# Mutations in a minibinder designed against Planctomicrobium piriforme thioredoxin

The target was thioredoxin from Planctomicrobium piriforme, or possibly one domain of it. The binding site spanned a helix and neighbouring loops. Nothing was tested at the bench: all structures and effects on binding were predicted by a model.

Target sequence: MPPKWRPSTPPVTTKTMAEILRFNSALFVHFWADWDGNDPVLDRTIQQLMPEFEWRVRFFSCETDNKENWELLQRLNLKTVSSTSVLFLPNRHPRVIFGCQPLGVLSEELKRCLAGQISIESENRKTFSRELNIPLDWLTRPI

Starting binder sequence: NPGETPEEFERRMRLGPQMIKLRLRMNEIKDQIQEAKKSGSPAAKARIAALQRELDRVFAEFKSTKARFFQ

Here is the predicted structure of the unmutated complex.
Amino acid sequence: MPPKWRPSTPPVTTKTMAEILRFNSALFVHFWADWDGNDPVLDRTIQQLMPEFEWRVRFFSCETDNKENWELLQRLNLKTVSSTSVLFLPNRHPRVIFGCQPLGVLSEELKRCLAGQISIESENRKTFSRELNIPLDWLTRPI
Amino acid sequence: NPGETPEEFERRMRLGPQMIKLRLRMNEIKDQIQEAKKSGSPAAKARIAALQRELDRVFAEFKSTKARFFQ
Repeated sequence: MPPKWRPSTPPVTTKTMAEILRFNSALFVHFWADWDGNDPVLDRTIQQLMPEFEWRVRFFSCETDNKENWELLQRLNLKTVSSTSVLFLPNRHPRVIFGCQPLGVLSEELKRCLAGQISIESENRKTFSRELNIPLDWLTRPI
Repeated sequence: NPGETPEEFERRMRLGPQMIKLRLRMNEIKDQIQEAKKSGSPAAKARIAALQRELDRVFAEFKSTKARFFQ
């Protein structure tokens, strides 16, 4: 059997997320499914994104069809099944970016978030990006 | 999708929406489990067990559908 496609970035699971976040660094996590044809396109865009940001941002992938990851999705209140990216910043609410966005859109969104500005949510930005409305201690809260 | 055969396209158009529907159903069941967990009553525990069995059944159907998707 040929191997199923998977993203180029290292995997993360519910269990490993806590260890990764302890390093108090920015994380960019690609939530994907092996049957979604948009996810290989998004992964290629992320690979193009990484050289500008990888000195500041660690990049990972999370398979949404893997039962091990369902607790993570639930803690994030993330209902999407694929083609979704989440940016985690220390002491900030995670930000979700929906869909297979072009390189320029992802790059500008990362720049805005990393600059530390509390930016006004434009109507255009709201079409693809928003803060997750979850507590700052979402990872450690009892389920 | 690039490089896709007509048969692969037909499977994607037929089975893709079904897989999405099953994933959304699993999300719904997970939400019902979390709601039931707010109570510690024996009735809530029985409901959680029933919901978990349904979740497992839907997940099995999802895996079967995915196997057909990749034939």

The 71-residue binder presented two helices to a surface that included the target's Trp35 and Asp65, in loops, and its helical Trp70. Each design was made from, and compared with, the best one so far, called the template.

## Met26Glu

Met26, in the binder's first helix, lay against target Trp70. With Met26Glu in place, the binder was predicted to bind better, and this design became the template. Glutamate kept the tryptophan contact, while binder Asn27 gained packing on target Lys79 and binder Lys66 was no longer near the like charge of target Lys4. These indirect shifts may have helped, but the local contact did not explain the gain.

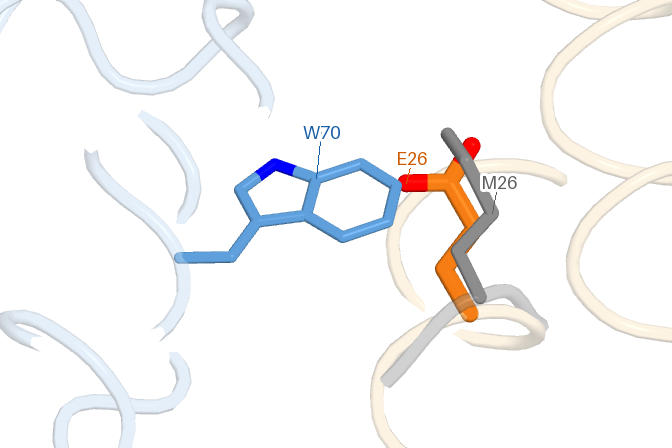
Met26Glu beside target Trp70, with the old side chain in gray, the new one in orange and target residues in blue. Each close-up shows one of several predicted models, with close polar atoms joined by dashes; a bond that most other predictions lack is treated as absent in the text.

## Ile20Leu and Phe69Lys

Binder Ile20 and Phe69 touched target Trp35 from the first and second helices, respectively. Given both mutations, the design was expected to fall far short of the template in binding. No reliable bound arrangement emerged. Trading an aromatic ring for a charge may have disrupted the nonpolar surroundings of Trp35, although the leucine could also have contributed.

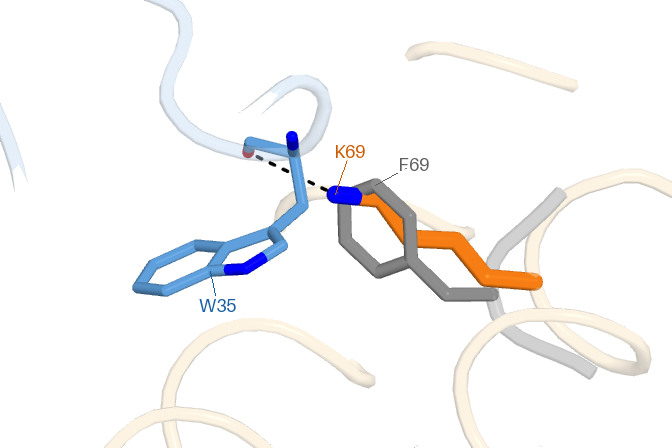
Phe69Lys beside target Trp35.

## Phe70Val

Phe70, near the end of the binder's second helix, contacted target Lys4, Asp34 and Trp35. Under Phe70Val, predicted binding was much worse, and the model could not place the binder with confidence. Valine is hydrophobic but probably too small to cover the same surface.

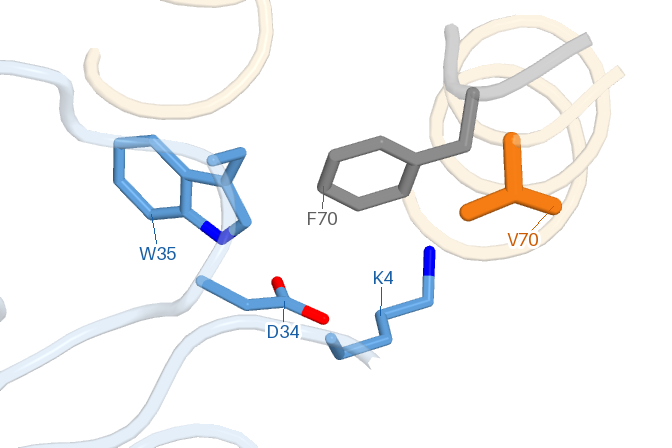
Phe70Val with target Lys4, Asp34 and Trp35.

## Lys66Arg

Lys66, in the binder's second helix, formed salt bridges with target Asp34 and Asp65 and rested on Trp35. Lys66Arg was predicted to weaken the interaction greatly, leaving the complex uncertain. Since the charge was preserved, arginine's broad guanidinium group may have fitted poorly where lysine's compact amine reached both aspartates.

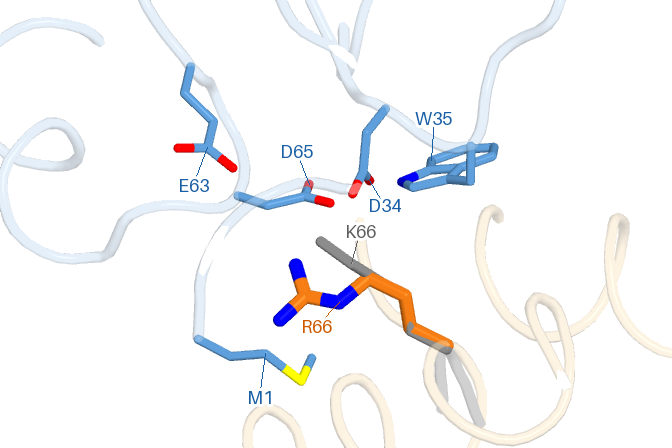
Lys66Arg overlaid on the template's pose, near target Asp34, Trp35 and Asp65.

## Asn27Gln

Asn27, in the binder's first helix, packed against target Lys79 and hydrogen-bonded to its backbone. With Asn27Gln in place, the binder was predicted to bind far worse. Its position on the target was unresolved. Glutamine offers the same amide on a longer side chain, which may have been hard to accommodate so close to the target loop.

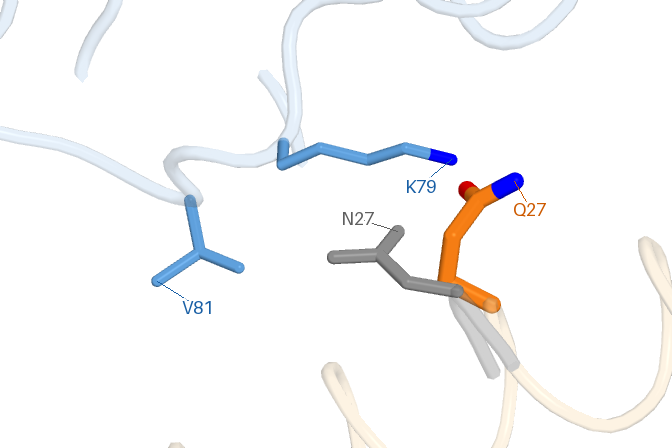
Asn27Gln with target Lys79 and Val81.

## Met19Arg and Phe70Arg

Binder Met19, in the first helix, touched target Trp35, and Phe70 touched Lys4, Asp34 and Trp35. Given the two arginines, the design was expected to bind much less well than the template. No dependable pose was found. Two charged groups probably suited this packing poorly, but their effects could not be separated.

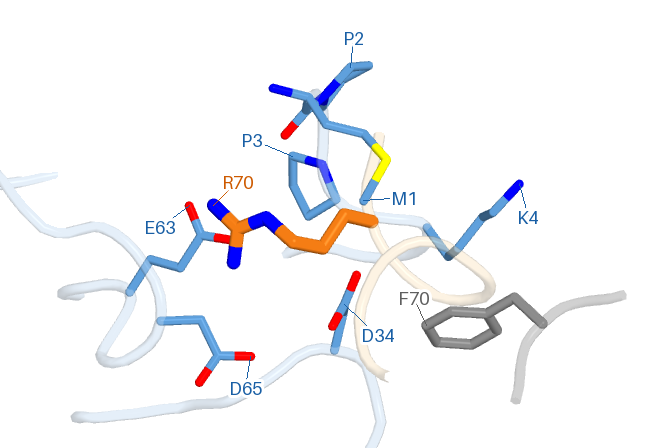
Phe70Arg overlaid on the template's pose, near target Lys4, Asp34 and Asp65.

## Lys30Tyr

Lys30, in the binder's first helix, leaned on target Trp70. Under Lys30Tyr, predicted binding was better, and the mutation was carried forward. Tyrosine reached target Trp70, Glu71 and Gln74, suggesting that a broad ring covered this helix more fully than a flexible chain. Binder Arg23 also gained contact with Trp70, and binder Leu24 with target Val81. Binder Asn27 lost its hold on target Lys79, so that hydrogen bond appeared dispensable here.

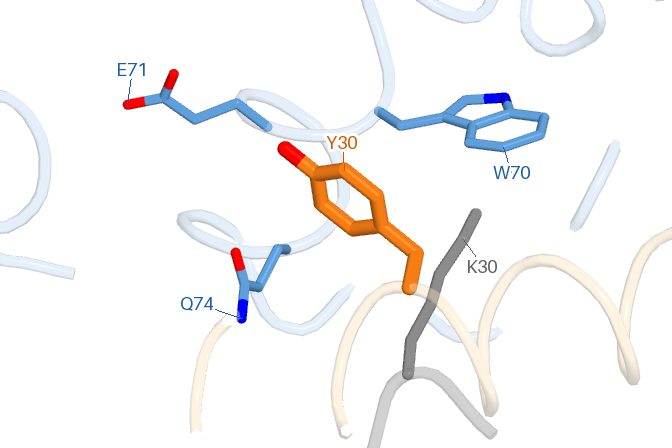
Lys30Tyr with target Trp70, Glu71 and Gln74.

## Phe70His

Binder Phe70 still spanned target Lys4, Asp34 and Trp35. Phe70His was predicted to weaken the interaction severely. Histidine retained only the Asp34 contact, while binder Lys66 left Trp35 and came near the positive charge of target Lys4. A smaller, more polar ring seemed unable to support this corner of the interface.

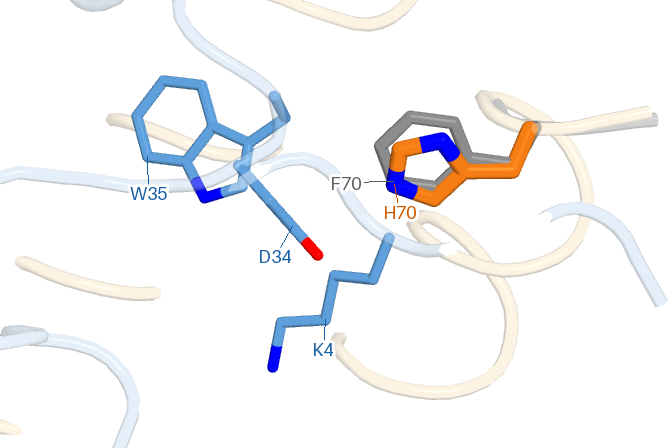
Phe70His with target Lys4, Asp34 and Trp35.

## Asn1Leu

Asn1, in the binder's N-terminal loop, had no persistent target contact. With Asn1Leu in place, the binder was expected to bind about as well as before, and the template was kept. Leucine touched target Gly37, but a peripheral contact from a probably mobile terminus seemed to add little.

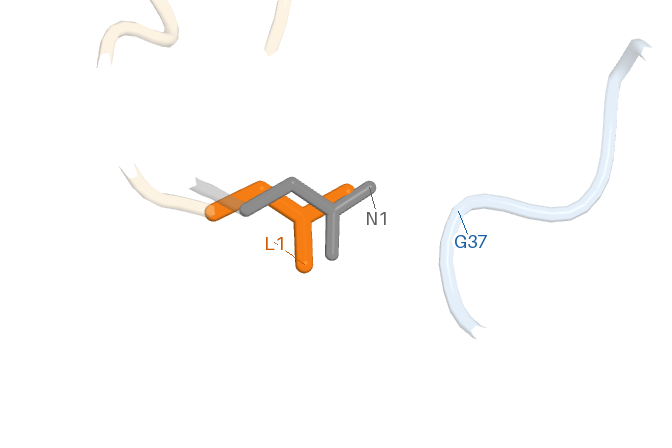
Asn1Leu beside target Gly37.

## Phe70Asn

Asparagine replaced the binder ring that lay against target Lys4, Asp34 and Trp35. Given Phe70Asn, the design was expected to trail the template in binding by a wide margin. It could not be positioned reliably. Like valine and histidine, asparagine probably supplied too little nonpolar surface.

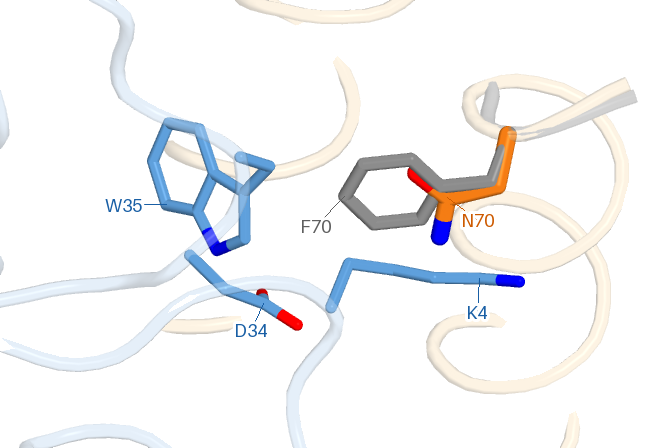
Phe70Asn overlaid on the template's pose, with target Lys4, Asp34 and Trp35.

## Arg23Lys

Arg23, in the binder's first helix, hydrogen-bonded to the backbone of target Thr64, formed a salt bridge with Asp65, and packed on Asp65, Trp70 and Val81. Under Arg23Lys, predicted binding was far worse. Lysine kept the Asp65 and Val81 interactions but lost Thr64 and Trp70, and binder Leu24 parted from Val81. Charge alone was apparently insufficient without arginine's reach and flat, hydrogen-bonding tip.

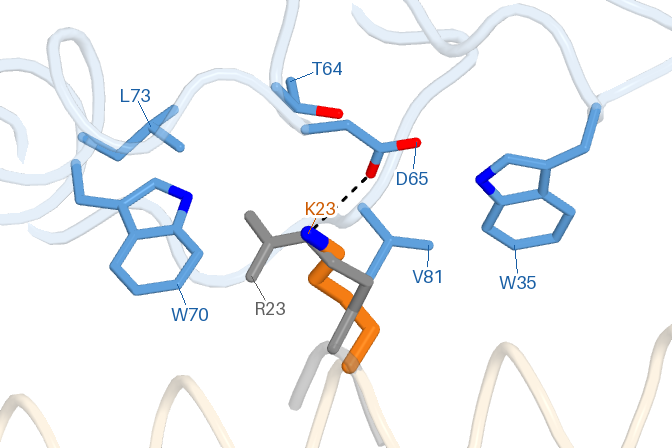
Arg23Lys with target Thr64, Asp65, Trp70 and Val81.

## Asn1Tyr and Arg23Leu

Binder Asn1 lacked a stable partner, whereas Arg23 engaged target Thr64, Asp65, Trp70 and Val81. Together, the mutations were predicted to weaken the interaction sharply. No credible complex was obtained. Leucine can form neither the salt bridge nor the side-chain hydrogen bond, making it the likelier cause, though it was not tested alone.

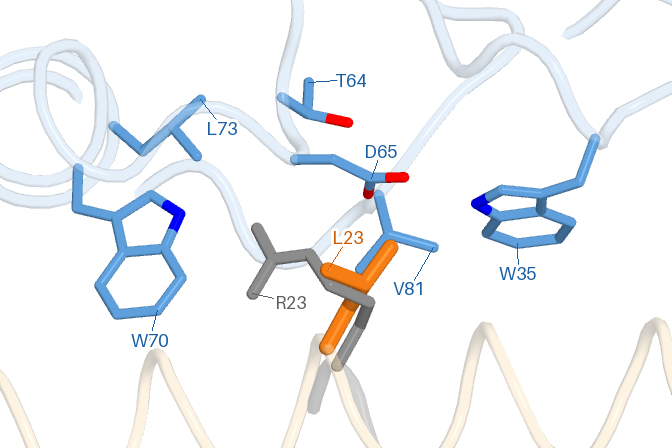
Arg23Leu overlaid on the template's pose, with target Thr64, Asp65, Trp70 and Val81.

## Pro2Arg and Phe70Tyr

Pro2, in the binder's N-terminal loop, made no lasting target contact, while Phe70 met target Lys4, Asp34 and Trp35. With both mutations in place, the binder was predicted to bind much worse. Its placement was uncertain. Tyrosine's added hydroxyl may have been unwelcome in a close-fitting site, but an effect of Pro2Arg could not be excluded.

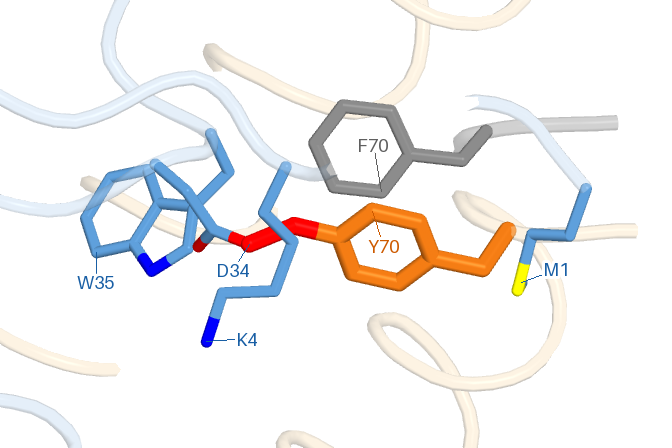
Phe70Tyr with target Lys4, Asp34 and Trp35.

## Tyr30Arg

Binder Tyr30 covered target Trp70, Glu71 and Gln74. Given Tyr30Arg, the design was expected to fall short of the template in binding. Arginine touched only Trp70, as lysine had. Binder Asn27 regained its contacts with target Lys79, and binder Leu24 lost target Val81. This reversal supported the inference that an aromatic ring suited the position better than a long cationic chain.

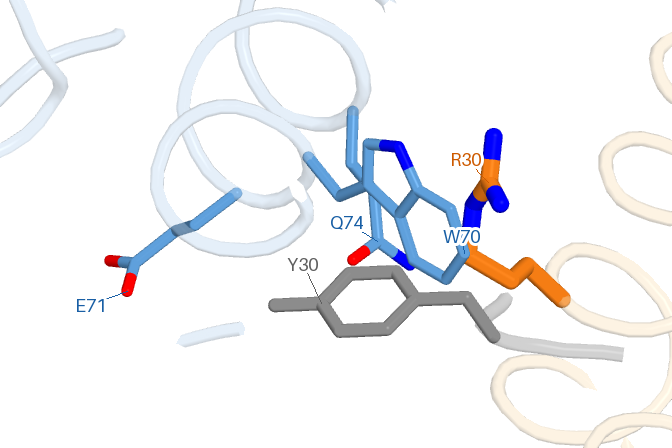
Tyr30Arg with target Trp70, Glu71 and Gln74.

## Met19Leu and Phe59His

Binder Met19 rested on target Trp35, and Phe59, in the second helix, on target Lys67. Under the two mutations, predicted binding was better, and the design became the template. Both new residues kept the same partners, so the contacts did not explain the improvement. Leucine may have provided less flexible packing, or histidine a more polar neighbour for lysine; neither was tested separately.

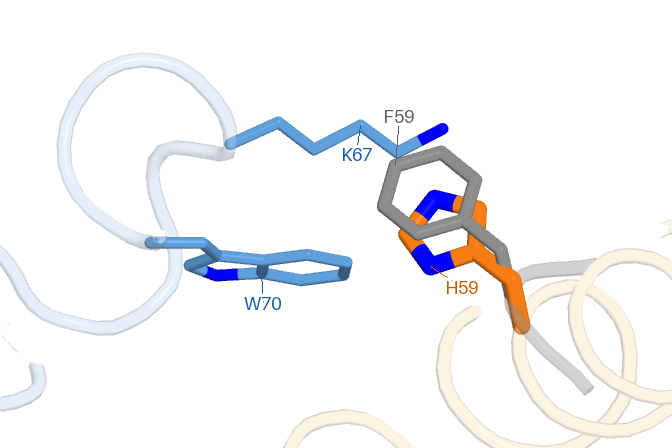
Phe59His with target Lys67 and Trp70.

## Leu19Val and Glu26Asp

Binder Leu19 and Glu26 touched target Trp35 and Trp70, respectively. The pair of mutations was predicted to weaken the interaction greatly, and no trustworthy pose resulted. Both replacements are shorter and less favorable in helices, so lost reach or a less stable first helix, from either change, could have been responsible.

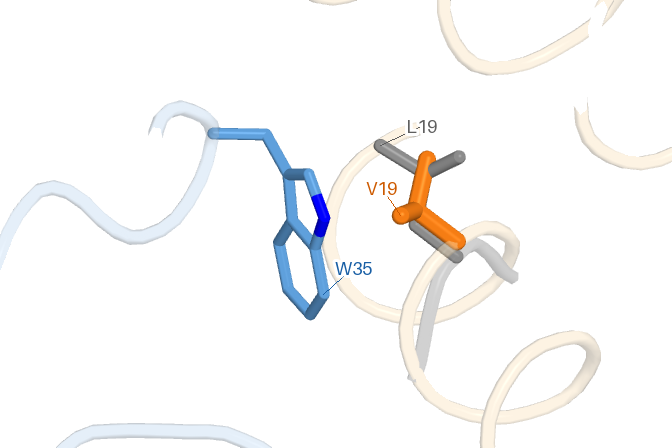
Leu19Val overlaid on the template's pose, beside target Trp35.

## Phe62Tyr and Phe69Gln

In the binder's second helix, Phe62 lay against target Asp65 and Phe69 against target Trp35. With both mutations in place, the binder was expected to bind far worse. Tyr62 packed on and hydrogen-bonded to both Trp35 and Asp65, and Gln69 hydrogen-bonded to the Trp35 backbone. Binder Ile20 and Leu24 gained contacts with target Val81 and Lys79, respectively. However, binder Arg23 lost its packing on Asp65, and Phe70 lost target Lys4 and Asp34. The new hydrogen bonds apparently did not offset the disturbed packing, though neither mutation could be singled out.

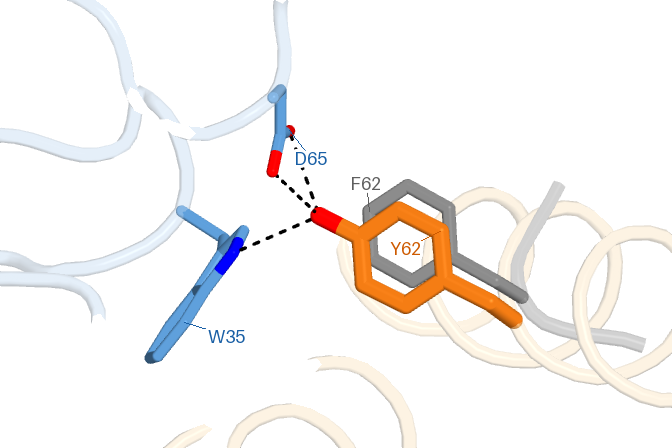
Phe62Tyr with target Trp35 and Asp65.

## The final design and the target's preferences

The best design combined Met19Leu, Met26Glu, Lys30Tyr and Phe59His. It had a confidently modelled interface and was predicted to bind far better than the starting binder.

Final binder sequence: NPGETPEEFERRMRLGPQLIKLRLRENEIYDQIQEAKKSGSPAAKARIAALQRELDRVHAEFKSTKARFFQ

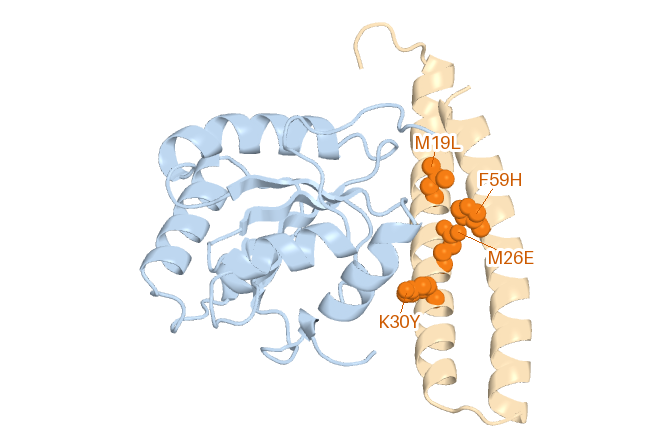
The final complex, with the target in pale blue, the binder in pale orange and side chains that differ from the start as orange spheres.

The predictions favored a largely nonpolar surround for target Trp35, supplied by binder Leu19, Ile20, Phe69 and Phe70. The evidence was strongest for phenylalanine at position 70, since the other three positions were changed only in pairs. At the target's aspartates, the predictions favored particular cations: binder Lys66 bridging Asp34 and Asp65, and binder Arg23 linking Asp65 with the Thr64 backbone and Trp70.

Along the target helix, they favored tyrosine at binder position 30, spanning Trp70, Glu71 and Gln74, and glutamate over methionine at position 26. Histidine at position 59, beside target Lys67, was favored only in combination with Leu19.

The predictions argued against exchanging lysine and arginine at binder positions 23 and 66, lengthening Asn27, or putting smaller or more polar residues at position 70. They also disfavored shortening Leu19 and Glu26 together, and adding polar groups at both 62 and 69, even though new hydrogen bonds formed.